User: The target is a hemerythrin-like domain-containing protein from the Telluria group: MQPLPPTSQDQLDQLHEHLFGMIDALLAQPASSFGAAYHRLVAAIEQDFRHEEQWMDSCHCAGAHQHREQHARMQAGLHHAASALEQGNAAPARQAAAALREWLPFHIATQDQHLLLALRRAVAS

The starting design is a 94-residue minibinder: SKRRREAIEILKRRLQRALESFNELEEAYDSSSSDDDNSEEIFDLLLEAHSLLSQLFSLFTQAMFGDGDPDEIIRSFNKIEEQLEKVYRRIRSQ

How does it sit?

Reply: The structures and binding outcomes here are all computed predictions, not measurements. The binder's second helix lays Phe57, Phe60, Met64 and Phe65 around target Trp103, with His50 farther along against target His114. Its first helix covers target Phe106 and forms salt bridges to target Glu102. This design is the initial reference, and a mutant's changes carry forward only if it becomes the new reference.

User: What do tyrosine in place of Gln16 and glutamate in place of Ser39 do to the binder?

Reply: They are predicted to weaken binding. Tyr16 touches target Phe106 as glutamine does, and position 39 stays off the interface. Elsewhere, binder Ser54 loses its contacts with target Gln66 and Gln70, which may contribute.

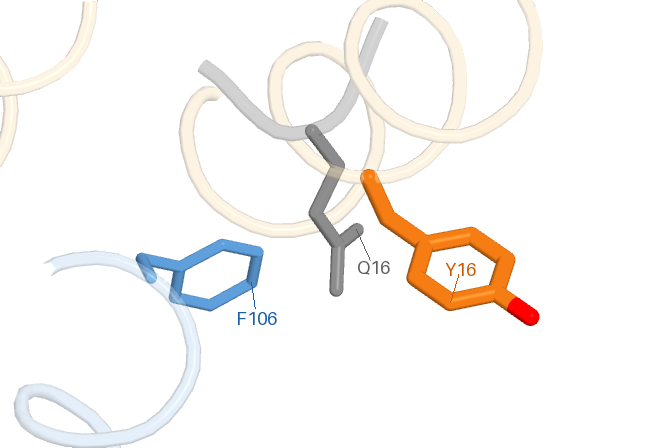
Tyrosine (orange) in place of Gln16 (gray), beside target Phe106 (blue). These views use one predicted model apiece and draw its polar contacts as dashes; the text goes by what most predictions agree on, which may be fewer bonds.

User: Glutamate in place of Lys12, with phenylalanine in place of Asn23?

Reply: This mutant is predicted to weaken binding greatly, and no reliable pose emerges. In the reference, Lys12 pairs with target Glu102 and Asn23 hydrogen-bonds to target Gln113. Repulsion between glutamates is plausible, but neither change is isolated.

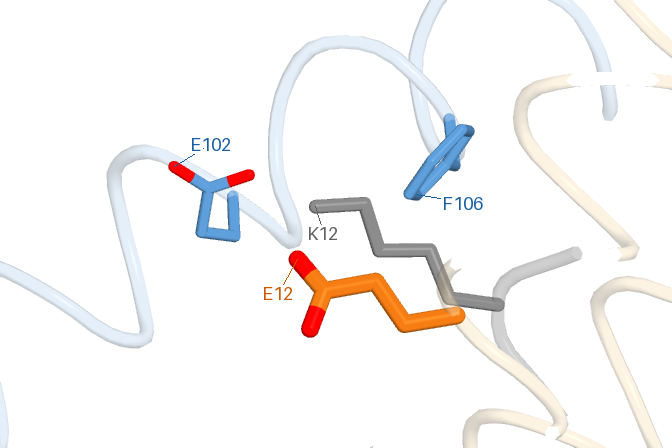
Glutamate in place of Lys12, with target Glu102 and Phe106.

User: Tyrosine in place of Asp44 and valine in place of Phe65?

Reply: Predicted binding weakens sharply. Position 44 loses its salt bridge to target Arg121. Phe65 nestles among target Met74, Ala99, Leu100 and Trp103, whereas the shorter valine only grazes Met74. Either loss could matter.

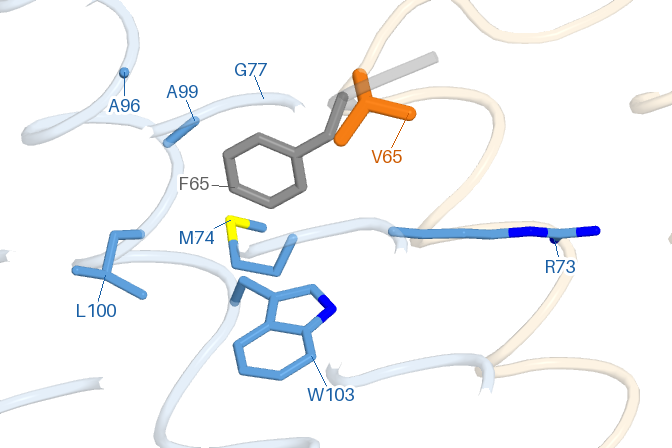
Valine in place of Phe65, with target Met74, Leu100 and Trp103.

User: And tyrosine in place of Phe65, alone?

Reply: That is predicted to weaken binding greatly. Of the ring's target partners, only Met74 remains, suggesting that this greasy pocket accommodates an added hydroxyl poorly.

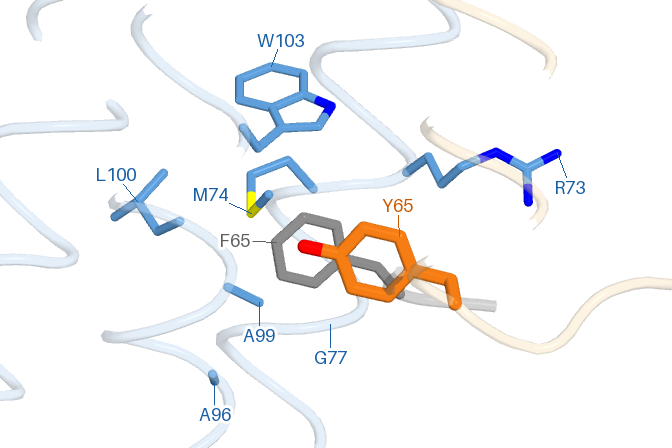
Tyrosine in place of Phe65, with target Met74, Leu100 and Trp103.

User: Aspartate in place of Ser51 and leucine in place of Phe57?

Reply: Together they are predicted to strengthen binding, making this the reference. Position 51 loses a marginal touch on target Gln66. Leu57 exchanges target Trp103 for Thr110 while keeping Gln70, Phe106 and His107, so the smaller side chain may fit better.

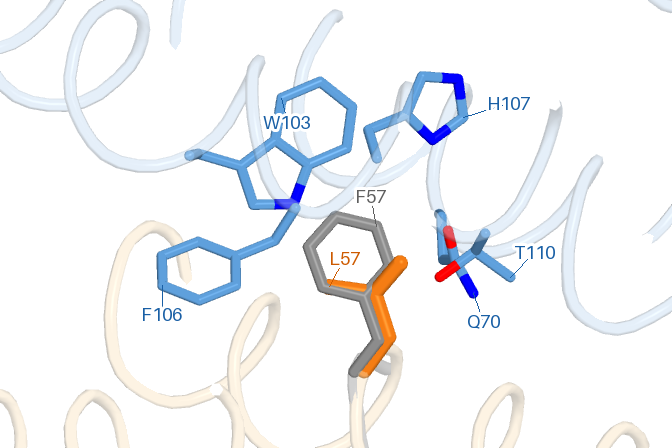
Leucine in place of Phe57, with target Gln70, Phe106, His107 and Thr110.

User: Leucine in place of Phe60, plus glutamate in place of Gln62?

Reply: Predicted binding strengthens, and both changes enter the reference. Leu60 keeps target Phe106 but leaves Trp103, while Glu62 only brushes target Arg73. Binder Ser54 gains a hydrogen bond to target Gln70. Easier packing or charge attraction might explain the gain.

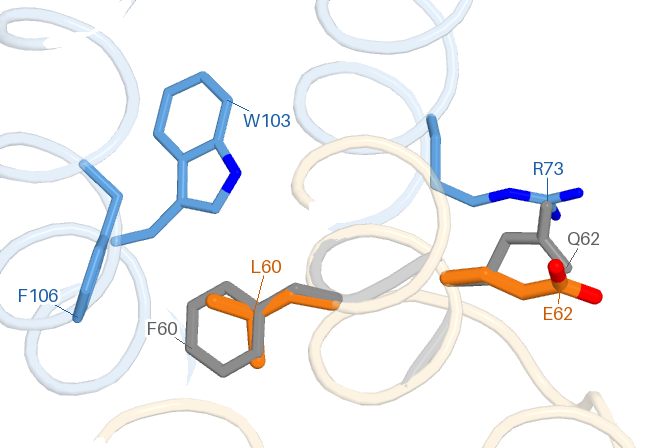
Leucine in place of Phe60 and glutamate in place of Gln62, with target Arg73, Trp103 and Phe106.

User: Tyrosine in place of Glu26?

Reply: Predicted binding stays about the same, so the reference stands. This first-helix position keeps target Leu116 and trades a salt bridge with target Arg120 for packing against Leu117, apparently an even exchange.

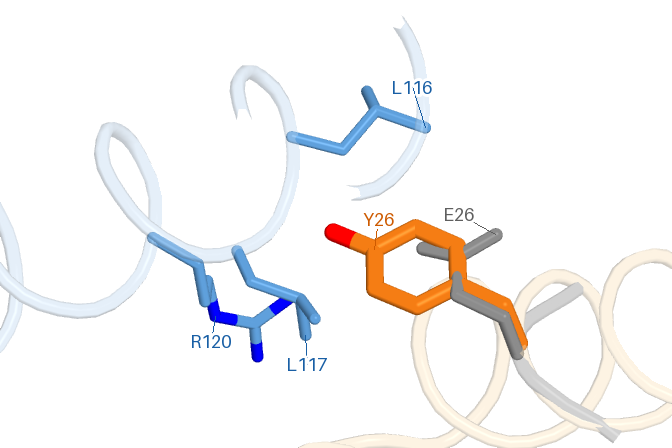
Tyrosine in place of Glu26, with target Leu116, Leu117 and Arg120.

User: Asparagine in place of Leu15 and phenylalanine in place of Leu57?

Reply: The pair is predicted to weaken binding severely. Asn15 still meets target Phe106, but a polar amide probably suits that ring less than leucine does. Phe57 returns from target Thr110 to Trp103 and may share the blame.

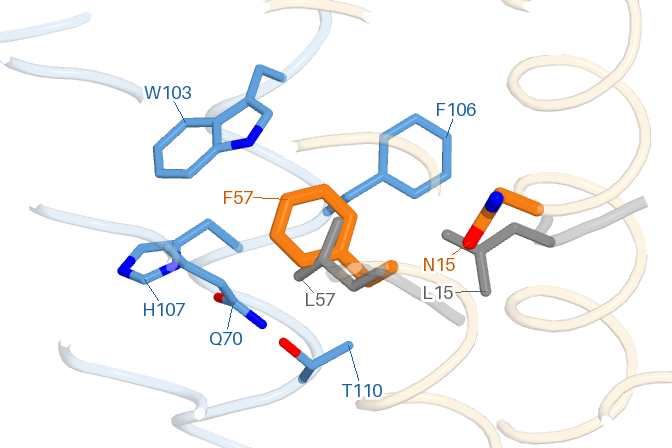
Phenylalanine in place of Leu57 and asparagine in place of Leu15, with target Trp103, Phe106 and Thr110.

User: Phenylalanine in place of Met64?

Reply: This change is predicted to strengthen binding and joins the reference. Both side chains contact target Ala99, Glu102 and Trp103, but a rigid ring may cover that surface better than flexible methionine.

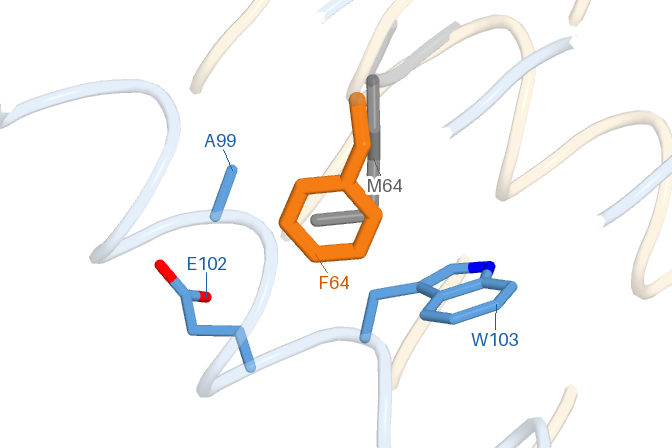
Phenylalanine in place of Met64, with target Ala99, Glu102 and Trp103.

User: Valine in place of Lys12, with aspartate in place of Tyr29?

Reply: Little changes in predicted binding, and the reference stays. Val12 keeps target Phe106 but loses the salt bridge to Glu102. Asp29 forms one with target Arg120, where tyrosine simply packs, so the effects may cancel.

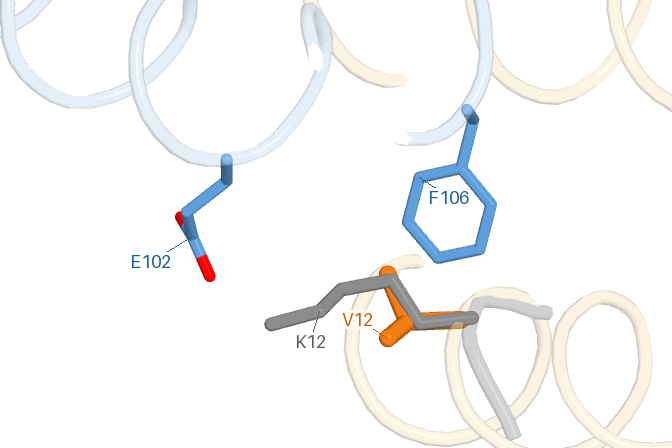
Valine in place of Lys12, with target Glu102 and Phe106.

User: Alanine in place of His50?

Reply: Predicted binding holds level, so histidine stays. It touches target Thr110, Gln113, His114 and Leu117, while alanine keeps only His114, adding a backbone hydrogen bond. Many contacts evidently need not mean a large contribution.

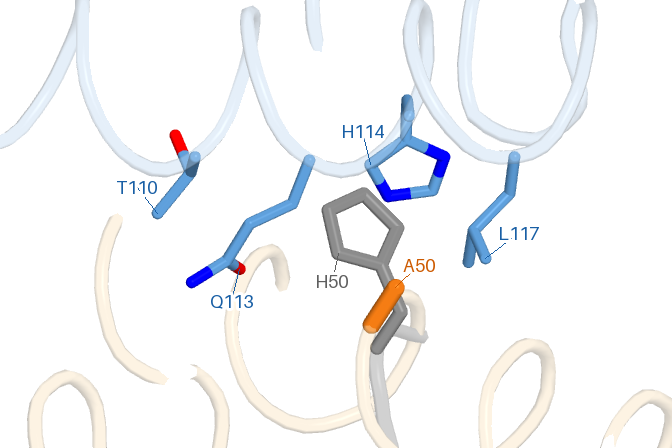
Alanine in place of His50, with target Thr110, Gln113, His114 and Leu117.

User: Proline in place of Glu62 and tryptophan in place of Phe64?

Reply: This mutant is predicted to weaken binding. Trp64 adds contact with target Phe106 and a hydrogen bond to Glu102, but Pro62 loses the salt bridge that glutamate now makes with target Arg73. Proline may also strain the helix, so tryptophan's own effect is unclear.

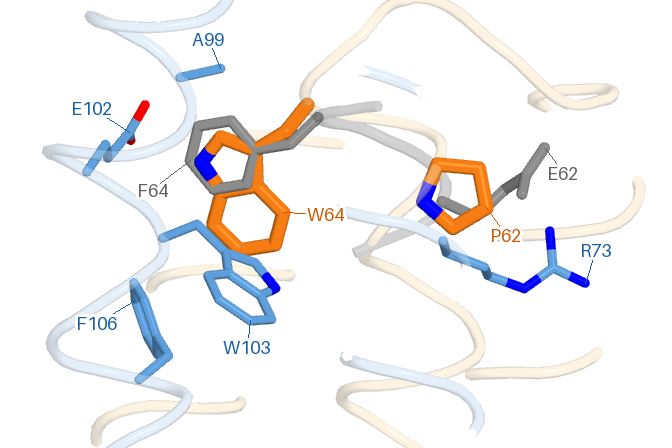
Tryptophan in place of Phe64 and proline in place of Glu62, with target Arg73, Glu102 and Trp103.

User: Arginine in place of Glu26 and glutamate in place of Leu47?

Reply: These are predicted to strengthen binding, giving a new reference. Position 47 trades packing against target Leu117 for a hydrogen bond to target His114. Position 26 moves from target Leu116 and Arg120 onto Leu117, so the changes may complement each other.

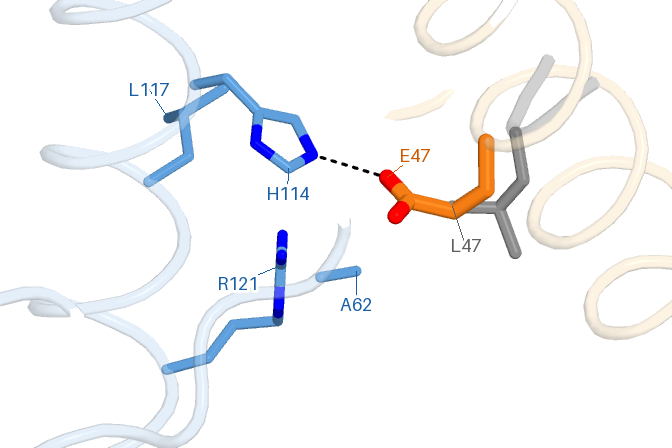
Glutamate in place of Leu47, with target His114 and Leu117.

User: What about tyrosine in place of Phe65 on this reference?

Reply: Here too it is predicted to weaken binding. Tyrosine keeps target Met74, Ala99 and Trp103 and hydrogen-bonds to the backbone of target Leu100, but loses packing there and against target Arg73. The bond probably does not repay burying a hydroxyl.

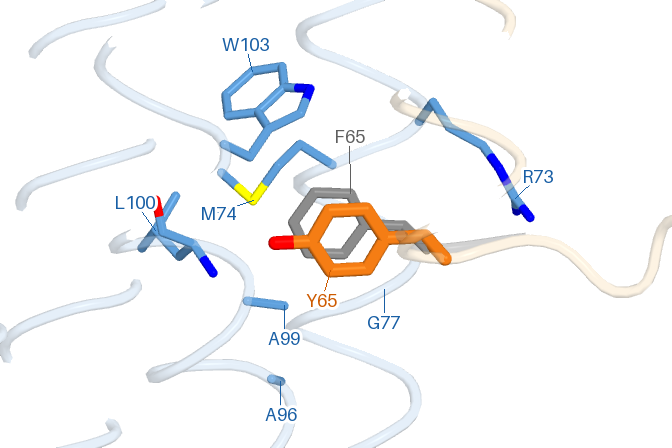
Tyrosine in place of Phe65, with target Arg73, Met74, Leu100 and Trp103.

User: Glutamine in place of Glu62 and methionine in place of Phe64?

Reply: Restoring these starting residues is predicted to weaken binding. Neutral Gln62 cannot form the salt bridge to target Arg73, and Met64 loses target Ala99, consistent with the earlier preference for phenylalanine.

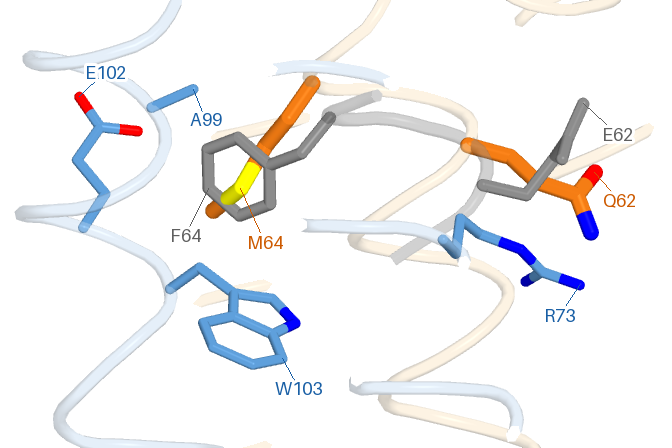
Methionine in place of Phe64 and glutamine in place of Glu62, with target Arg73, Ala99 and Trp103.

User: Arginine in place of Asp51?

Reply: Predicted binding is essentially unchanged, and the reference holds. Asp51 now hydrogen-bonds to target Gln66, which arginine hardly touches, so that bond seems dispensable.

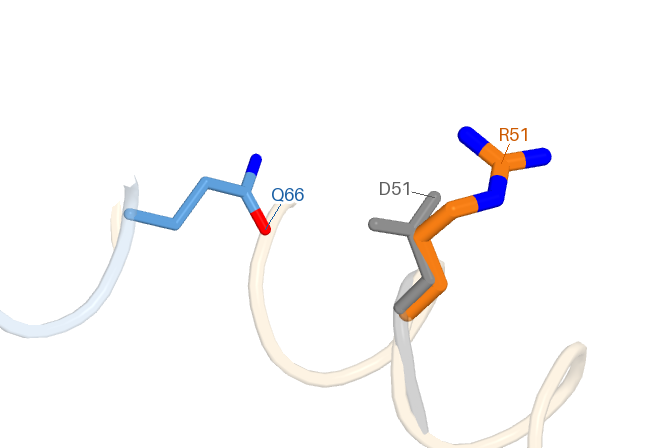
Arginine in place of Asp51, with target Gln66.

User: Tryptophan in place of Gln16?

Reply: It leaves predicted binding about the same and is not kept. Glutamine skims target Phe106, while tryptophan spreads over target Pro105, Phe106 and Ala109. Binder Leu57 loses target His107, but the contacts do not clearly explain the tie.

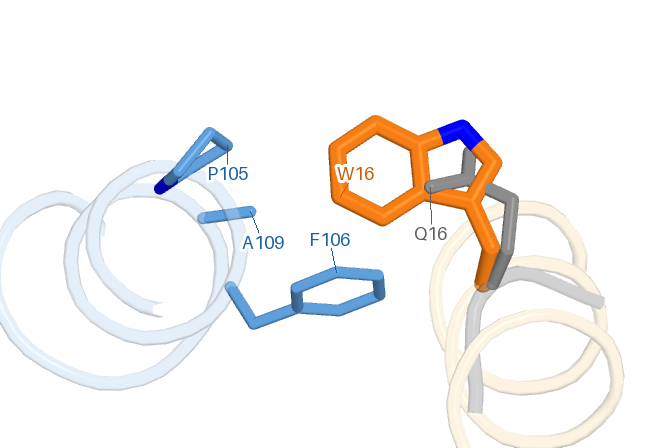
Tryptophan in place of Gln16, with target Pro105, Phe106 and Ala109.

User: Tyrosine in place of Arg26 and phenylalanine in place of Tyr88?

Reply: No real shift in binding is predicted, so neither carries forward. Tyr26 rests against target Leu117 as arginine does, and position 88, in the third helix, makes no lasting target contact either way.

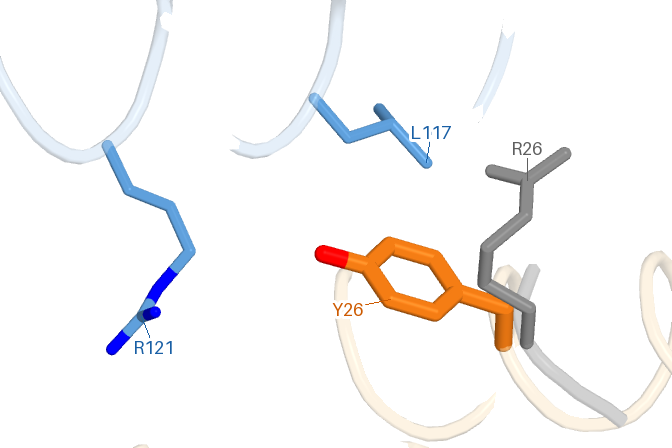
Tyrosine in place of Arg26, with target Leu117 and Arg121.

User: Asparagine in place of Leu60?

Reply: That is predicted to weaken binding greatly. Leucine lies against target Phe106, whereas asparagine finds no steady partner. Binder Glu62 also loses its salt bridge to target Arg73, suggesting that removing this hydrophobic support unsettles its neighbors.

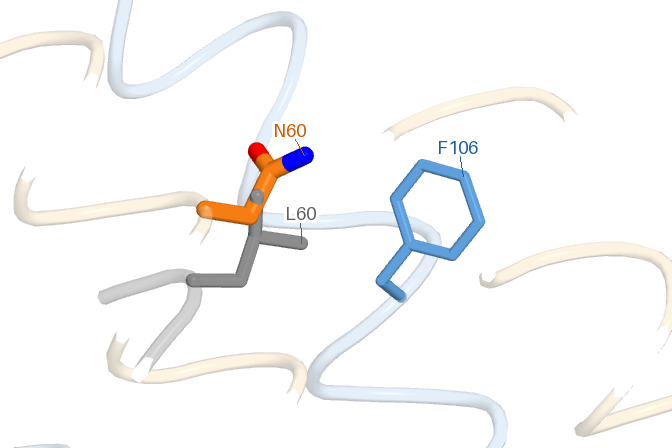
Asparagine in place of Leu60, with target Phe106.

User: Which design comes out best?

Reply: The current reference, predicted to bind far more strongly than the start, with a confidently modeled interface. It carries Arg26, Glu47, Asp51, Leu57, Leu60, Glu62 and Phe64: SKRRREAIEILKRRLQRALESFNELREAYDSSSSDDDNSEEIFDLLEEAHDLLSQLLSLLTEAFFGDGDPDEIIRSFNKIEEQLEKVYRRIRSQ

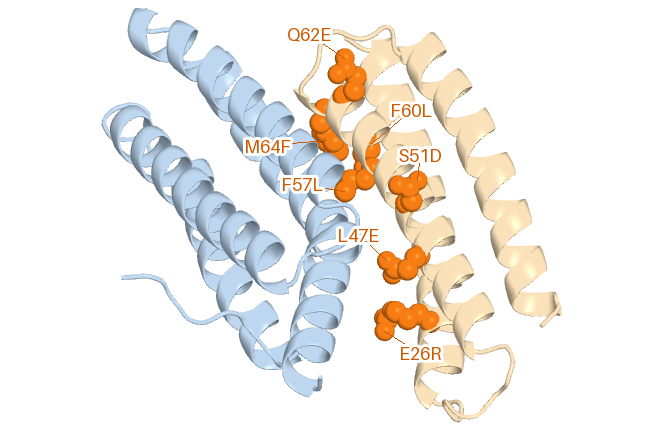
The final complex, with the target pale blue, the binder pale orange and side chains that differ from the start as orange spheres.

User: So what does this target want from a binder?

Reply: The predictions favor a hydrophobic helical face over target Trp103 and Phe106. The clearest evidence supports binder Phe65 in the pocket by target Met74 and Leu100, binder Phe64 against target Ala99 and Trp103, and a nonpolar residue such as leucine at binder position 60.

Paired changes lend less certain support to binder Leu15 and Leu57 against target Phe106, and to glutamates at binder positions 47 and 62, facing target His114 and Arg73 respectively. Binder positions 26, 50 and 51 tolerate quite different side chains.

The predictions disfavor tyrosine at binder position 65 and asparagine at 60. More tentatively, they argue against valine at 65, asparagine at 15, proline at 62 and a negative charge at 12, opposite target Glu102.